The target is an HTH arsR-type domain-containing protein from Roseibium.

Target sequence: MIGQTDPQPDACDVRPNSFEDLARVYRALGHPARLAILDNLANRSQACCGDIVRCLPLAQSTVSQHLNVLKEAGLLECRVEGRSCHYRINLSVLRQAVGASHDYLSAVSAAPDIPLVECLDQTGSDTGLIPAKETAFD

Starting minibinder sequence: SSNEEKAKEAFAEAAEDVIEEFKDELSEKQLEEVEEALEEMAEDYAEAFAEDEDIDEDILEIFLDFAYWEIEQILEEN

Co-folded model of the target and the binder:
């Protein structure tokens, strides 16, 4: 009954646009180096590229590859100040992603644990107990 | 060959542009150090991005940011 306590999910179906945007964020976050970069930046107002590379056991060009992935996903922004770029987390984008991830994971994790029974095991004796809450098709 | 050669050209051109920007701010010794550092950097990036089909402007911006940082380190040593 957990999935029925709150009709707060809008009448809008879980449609491709919200899944595609969420999946894009998960792909960007799906690497330990990129999580480490974000964790490092979370304790600062901003960081130059030198500060980021010094905190990671990675080659500079490898850090640059990870910075590019995060920047392309919109999770990092660069504020140019003179000739320096100061990287910081795009908190607006990140908070939006936190909300979307929370809503999605909460919904799928609230699925009821319904025992399965055989649906068609003999003629004329289909009792009709179906796993009604199995919604994950990926 | 093809993608790595293109990447090498892109990073080398970006390095040359940065060096030209700083030319009047660097001594002859500093200029030599910058040229050596950025040439090595361009080669490292060409290897790192050799599997990419093209080097887009976002990658070049990050390369330039590190190039400026390298030059700042050399300037601060003197």
């Amino acid at each position: 009954m957990i999935g029925q306590t709150d009709p707060q999910p809008d009448a809008c179906d879980v449609r491709p646009n919200s899944f595609e945007d969420l999946a894009r964020v998960y792909r960007a976050l799906g690497h330990p180096a990129r999580l480490a970069i974000l964790d490092n930046l979370a304790n600062r107002s901003q960081a130059c590229c030198g500060d980021i590379v010094r905190c990671l056991p990675l080659a500079q060009s490898t850090v640059s590859q990870h910075l590019n992935v995060l920047k392309e996903a919109g999770l990092l922004e660069c504020r140019v100040e003179g000739r320096s770029c100061h990287y910081r987390i795009n908190l607006s984008v990140l908070r939006q992603a936190v909300g979307a991830s929370h809503d999605y994971l909460s919904a799928v994790s609230a699925a009821p644990d319904i025992p399965l029974v055989e649906c068609l095991d003999q003629t004329g004796s289909d009792t009709g107990l179906i796993p009604a809450k199995e919604t994950a098709f990926d | 060959s093809s993608n790595e050669e293109k990447a090498k050209e892109a990073f080398a051109e970006a390095a040359e542009d940065v060096i030209e920007e700083f030319k009047d701010e660097l001594s002859e010794k500093q200029l030599e150090e910058v040229e050596e550092a950025l040439e090595e950097m361009a080669e490292d990036y060409a290897e790192a991005f050799a599997e990419d089909e093209d080097i887009d402007e976002d990658i070049l911006e990050i390369f330039l940011d590190f190039a400026y940082w390298e030059i700042e380190q050399i300037l601060e040593e003197n």

All structures and binding outcomes here are predicted by computation, not measured in a laboratory.

## Round 1: Position 66

What does the binder edit Phe66→Val do to binding? It greatly weakens predicted binding. Phe66, on the binder's third helix, rests against target Cys49, Val53, Gln60 and Leu67. With valine, no reliable complex emerges, probably because its short side chain cannot span this largely nonpolar patch. The starting sequence remains the working design.

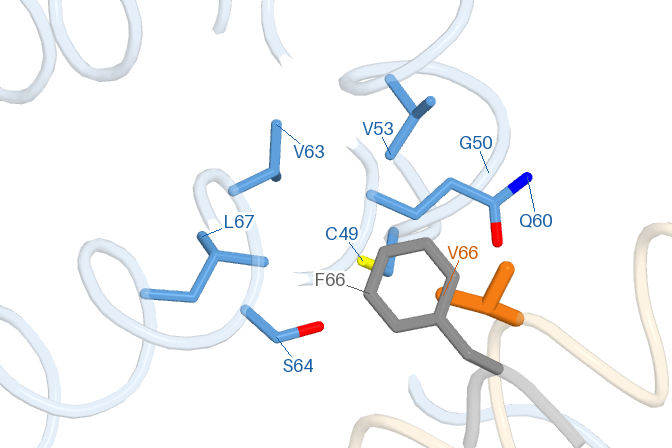
Phe66→Val, with the old side chain gray, the new one orange, and target residues, including Cys49, Val53 and Leu67, blue. Here and below, any dashes link polar atoms that lie close in one sampled model; some don't hold up in repeat predictions, and the text doesn't count them.

## Round 2: Position 59

Does Ile59→Asn weaken binding, as a colleague thinks? Yes, predicted binding falls sharply. Ile59, on helix 3, leans on target Asn68. Asparagine could in principle hydrogen-bond there, but the variant has no dependable placement, suggesting that nonpolar packing matters more. Ile59 stays.

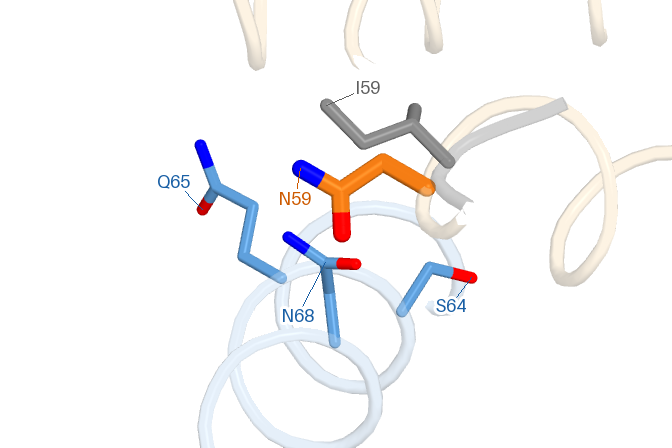
Ile59→Asn, overlaid on the earlier pose, beside target Ser64, Gln65 and Asn68.

## Round 3: Position 66

Would Phe66→Asp make a stronger or weaker binder? Far weaker, by prediction. No convincing complex forms, and the edit is dropped. Aspartate likely gives up the ring's packing while pushing a charge, which prefers water, toward target Val53 and Leu67.

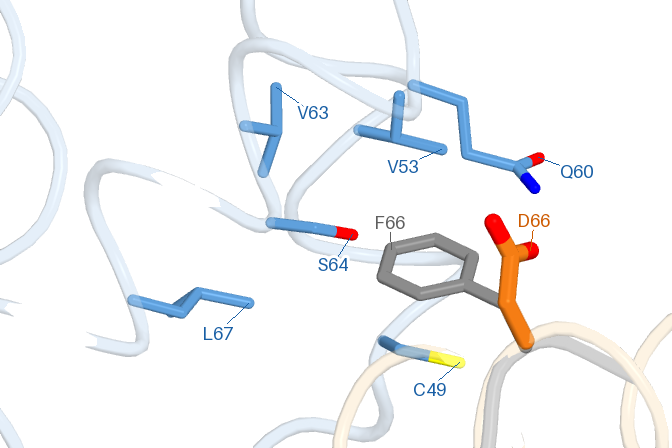
Phe66→Asp, overlaid on the earlier pose, among target Cys49, Val53, Gln60 and Leu67.

## Round 4: Positions 41 and 72

How does Met41→Glu/Glu72→Asp affect the favorability of binding? It drops steeply in the prediction, and neither edit is kept. Binder Met41 (helix 2) only grazes target Gln60, as binder Glu72 (helix 3) does target Ser84. Such light contacts do not explain why the binding mode becomes uncertain, though a charge replacing methionine might disturb the binder's own fold.

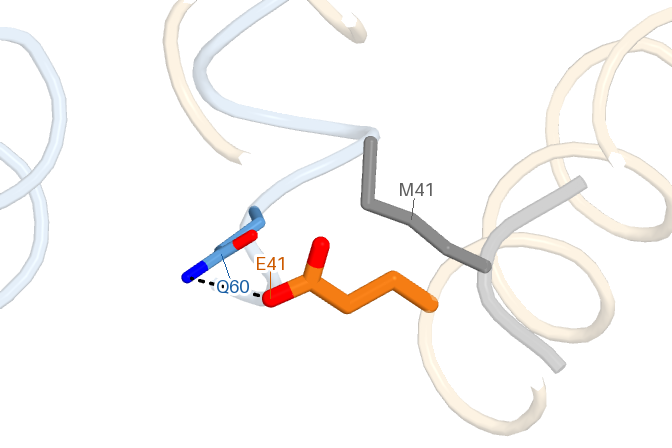
Met41→Glu near target Gln60.

## Round 5: Position 59

Would the binder bind better or worse after Ile59→Leu? Neither; predicted binding is similar. Leucine lies against target Ser64 instead of Asn68. Binder Asp56 gains a hydrogen bond to target Asn68 and binder Trp69 reaches target Arg54, while binder Ala48 loses its backbone hydrogen bond to target Gln65. The position seems to tolerate another hydrophobic shape, but Ile59 stays.

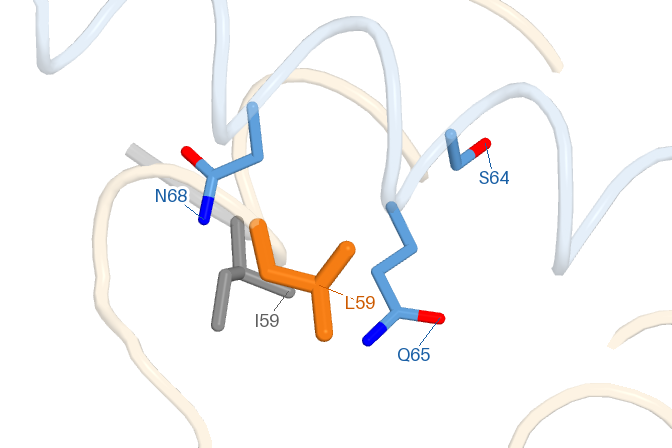
Ile59→Leu beside target Ser64, Gln65 and Asn68.

## Round 6: Position 69

What does Trp69→Phe do to binding? It strengthens predicted binding. Both rings reach from helix 3 to target Cys49 and Gly50, while binder Glu21 stops packing against target Arg83 but keeps their salt bridge. These contacts do not explain the gain; perhaps the smaller ring fits more easily. Phe69 enters the working design.

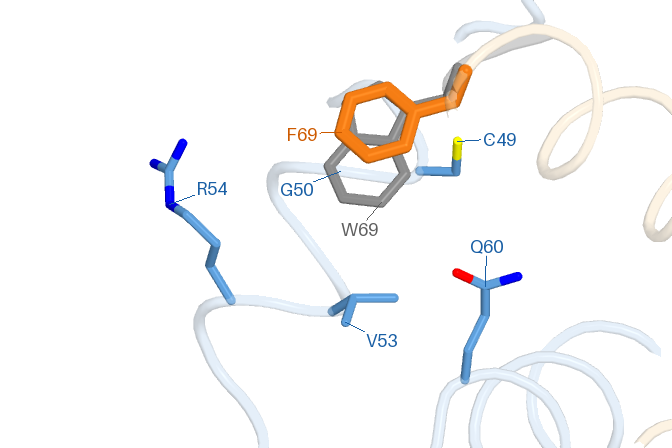
Trp69→Phe near target Cys49, Gly50 and Arg54.

## Round 7: Position 45

Is a colleague right that Tyr45→His binds more poorly than the working design? No, computed binding is comparable. On helix 2, histidine preserves tyrosine's packing against target Ser61 and Ser64 and its hydrogen bond to Ser64, though not its contact with Gln60. Binder Phe66 shifts from target Leu67 to Val63 and Ser64. Another hydrogen-bonding ring apparently suffices, but Tyr45 remains.

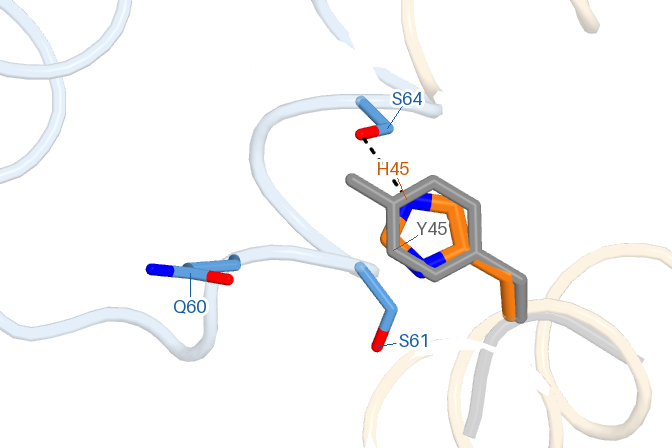
Tyr45→His beside target Gln60, Ser61 and Ser64.

## Round 8: Positions 45 and 62

With Tyr45→Ser/Ile62→Gln, would you call the binder stronger or weaker? Much weaker in the prediction, with no trustworthy pose. Serine probably lacks the reach of Tyr45. Glutamine puts a polar amide where Ile62, on helix 3, nestles among target Ser64, Leu67, Asn68 and Lys71. Either edit could be responsible, and both are discarded.

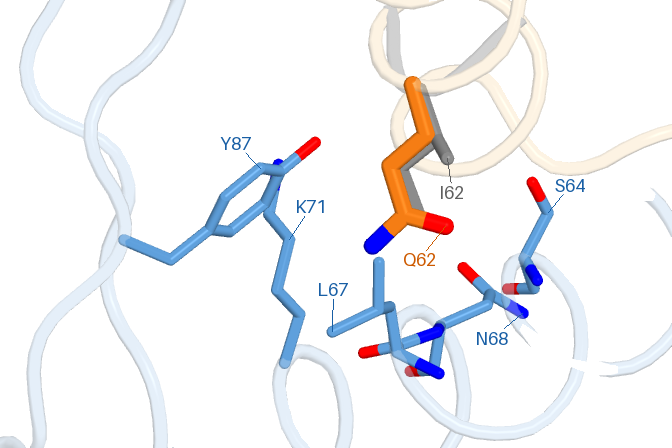
Ile62→Gln, overlaid on the earlier pose, among target Ser64, Leu67, Asn68 and Lys71.

## Round 9: Position 66

How does Phe66→Tyr change the favorability of binding? It is predicted to fall sharply. Tyrosine keeps the ring and adds only a hydroxyl, yet the complex becomes uncertain. Together with the valine and aspartate results, this suggests that the patch around target Val53 and Leu67 needs a close-fitting ring without a polar tip. Phe66 stays.

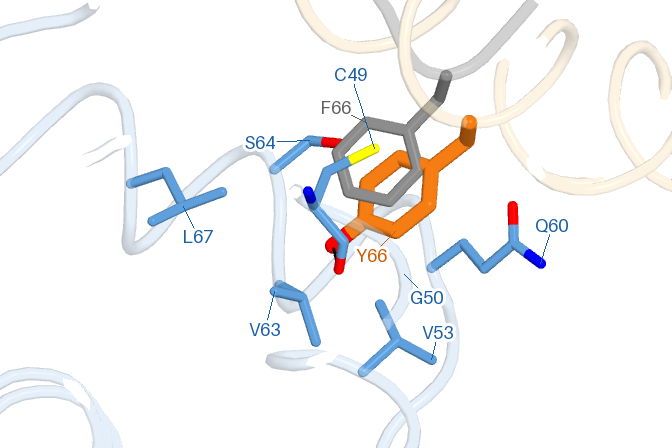
Phe66→Tyr among target Cys49, Val53, Val63 and Leu67.

## Round 10: Positions 22, 49 and 56

Is binding better or worse after Phe22→Tyr/Phe49→Tyr/Asp56→Ser? Worse, as modelled. Tyr22, on helix 1, keeps its packing against target Arg83 and adds a hydrogen bond. Tyr49, on helix 2, still touches target Gln65 but loses Ser64. In a binder loop, Ser56 removes a like charge near target Glu72 and just brushes Asn68.

Elsewhere, binder Ala48 and Ile62 lose packing against target Gln65 and Lys71, respectively. Binder Glu21 regains packing against target Arg83, and binder Asp58 nears the similarly charged target Glu72. The losses may outweigh the gains, but no edit can be singled out, and none is kept.

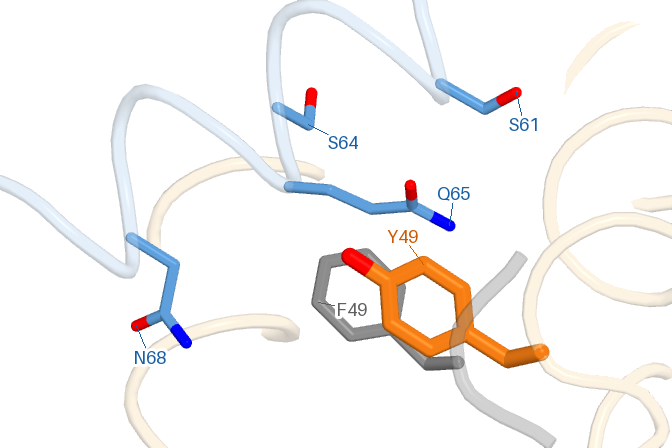
Phe49→Tyr near target Ser61, Ser64, Gln65 and Asn68.

## Round 11: Positions 66 and 68

What does Phe66→Ile/Tyr68→Glu do to binding? It weakens computed binding severely, leaving no reliable complex. Helix 3 loses both the Phe66 ring and the Tyr68 ring that lies against target Arg83. Glutamate might pair with that arginine, but any attraction seems insufficient to replace the packing. The effects cannot be separated, and both edits are dropped.

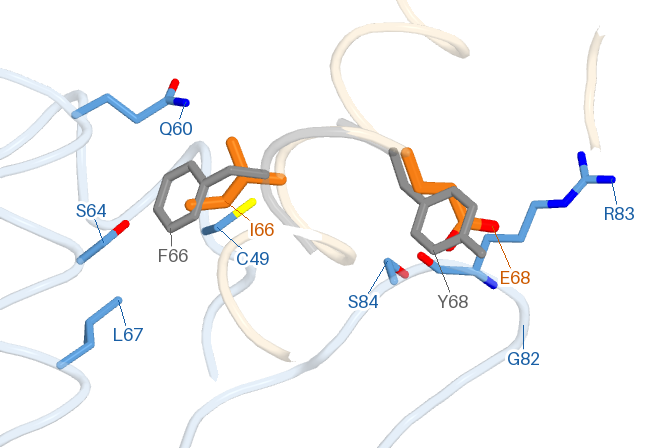
Phe66→Ile/Tyr68→Glu, overlaid on the earlier pose, with target Cys49, Leu67 and Arg83.

## Round 12: Positions 21, 45 and 71

A colleague expects poorer binding from Glu21→Asp/Tyr45→Phe/Ile71→Val; do you agree? Yes, it is predicted to be far poorer. Beforehand, Glu21 (helix 1) forms a salt bridge with target Arg83, Tyr45 hydrogen-bonds to target Ser64, and Ile71 (helix 3) has no lasting target contact. The variant cannot be placed with confidence. Losing the tyrosine hydroxyl is one possible cause, though the shorter side chains may also matter. The working design is unchanged.

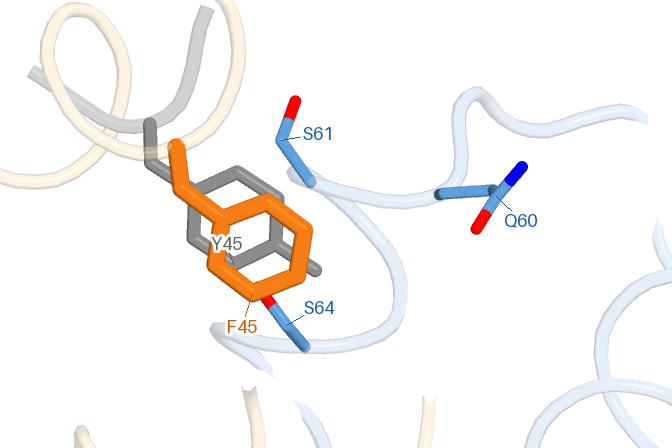
Tyr45→Phe beside target Gln60, Ser61 and Ser64.

## Round 13: Positions 58, 62 and 68

Would Asp58→Trp/Ile62→His/Tyr68→Met give a stronger or weaker binder? A much weaker one is predicted, with no settled pose. These helix 3 edits remove the charge paired with target Lys71, put a polar ring by target Leu67, and take a ring from target Arg83. Any could contribute, and none carries forward.

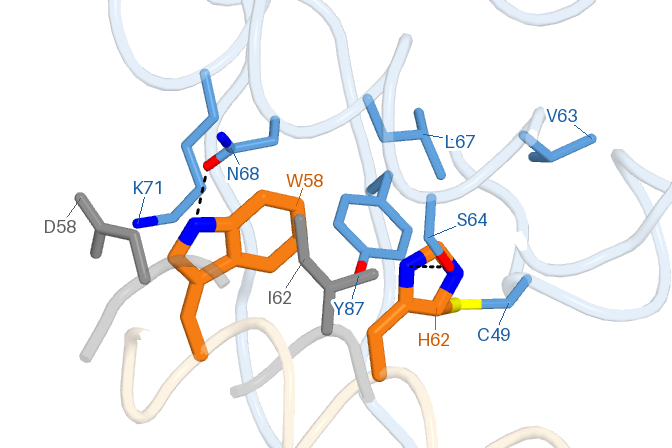
Asp58→Trp/Ile62→His near target Leu67, Asn68 and Lys71.

## Round 14: Positions 22, 58 and 72

How is the favorability of binding affected by Phe22→Tyr/Asp58→Asn/Glu72→Asp? It is about unchanged in the prediction. Binder Tyr22 adds a hydrogen bond to target Arg83, while Asn58 trades the salt bridge with target Lys71 for glancing contacts. Binder residue 72 makes no steady contact in either form. Gain and loss may cancel, and the edits are set aside.

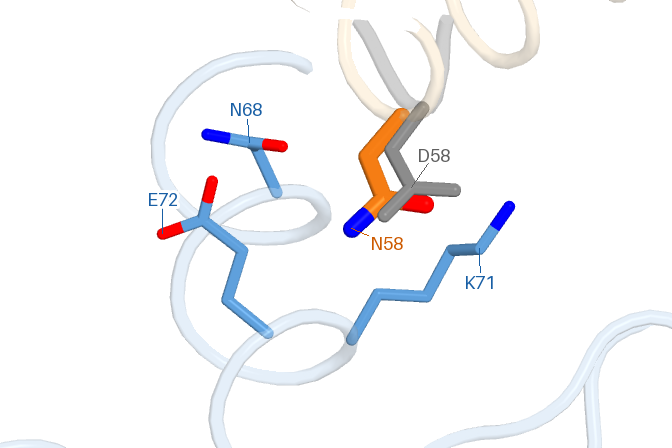
Asp58→Asn near target Asn68, Lys71 and Glu72.

## Round 15: Positions 21 and 61

Would the binder bind better or worse after Glu21→Asp/Glu61→Met? Better, as computed. Asp21 replaces a salt bridge to target Arg83 with a backbone hydrogen bond. On helix 3, Met61 exchanges a salt bridge with target Lys71 for packing against Lys71, Cys78 and Val80, a surface that plausibly suits a flexible nonpolar chain.

Binder Tyr45 also gains a hydrogen bond to the backbone of target Gln60, Phe66 reaches target Val63, and Ile62 loses target Lys71. Neither edit earns sole credit, and both join the working design.

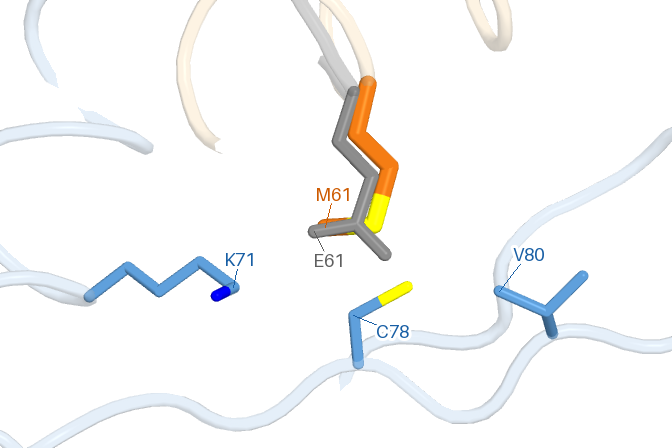
Glu61→Met beside target Lys71, Cys78 and Val80.

## Round 16: Positions 42, 58 and 70

What does Ala42→Val/Asp58→Asn/Glu70→Asn do to binding? It strengthens modelled binding. Binder Asn58 hydrogen-bonds to target Lys71 and rests against it, replacing the salt bridge. Asn70, on helix 3, preserves a hydrogen bond to target Gln60. Residue 42, on helix 2, has no steady target contact before or after. Less negative charge near target Glu72 may help, but no edit is tested alone. All three are kept.

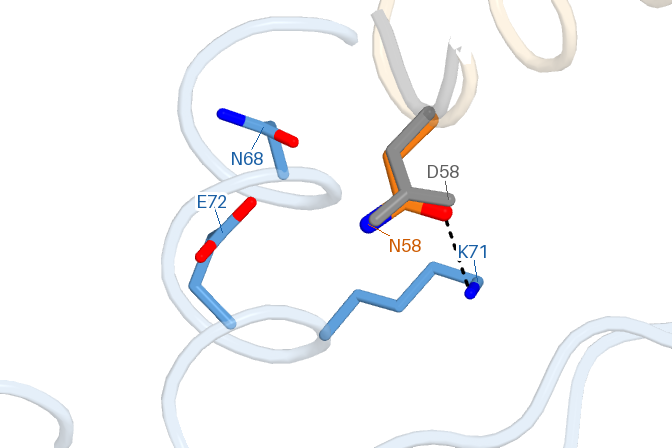
Asp58→Asn alongside target Asn68, Lys71 and Glu72.

## What the predictions favor

The best design carries Glu21→Asp/Ala42→Val/Asp58→Asn/Glu61→Met/Trp69→Phe/Glu70→Asn and is predicted to bind far better than the start, with a confidently modelled interface.

Final sequence: SSNEEKAKEAFAEAAEDVIEDFKDELSEKQLEEVEEALEEMVEDYAEAFAEDEDIDENILMIFLDFAYFNIEQILEEN

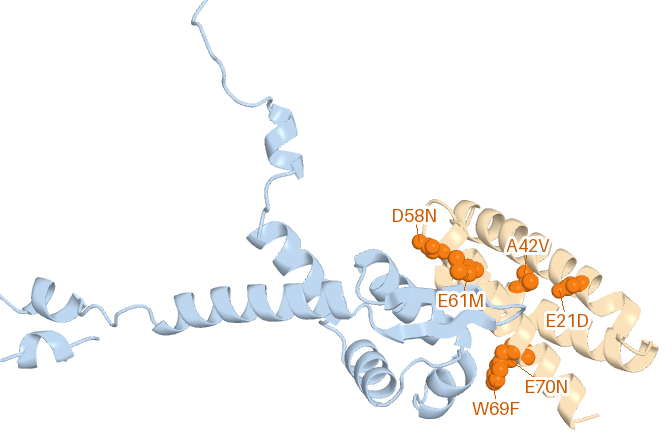
The final complex, with the target pale blue, the binder pale orange, and side chains that differ from the start as orange spheres.

The predictions favor a hydrophobic face on binder helix 3: phenylalanine at 66 against target Cys49, Val53 and Leu67, phenylalanine over tryptophan at 69, isoleucine at 62, and isoleucine or leucine at 59. Methionine at 61, introduced with another edit, extends this face to target Cys78, Val80 and Cys85.

Around it, the favored design mixes polar groups and rings. Binder Asp65, never varied, hydrogen-bonds to target Tyr87 and the backbone of Cys85, while binder Asn58 and Asn70 bond to target Lys71 and Gln60. Binder Asp21, Phe22, Glu25 and Tyr68 surround target Arg83. On helix 2, Phe49 and a hydrogen-bonding ring at 45 cover target Ser64 and its neighbors.

The predictions argue against smaller, charged or hydroxyl-bearing replacements at binder position 66 and against asparagine at 59. Less certainly, since the edits come in groups, they also disfavor polar residues at 62, a charge at 41, and losing the ring at 68 or the hydrogen-bonding ring at 45.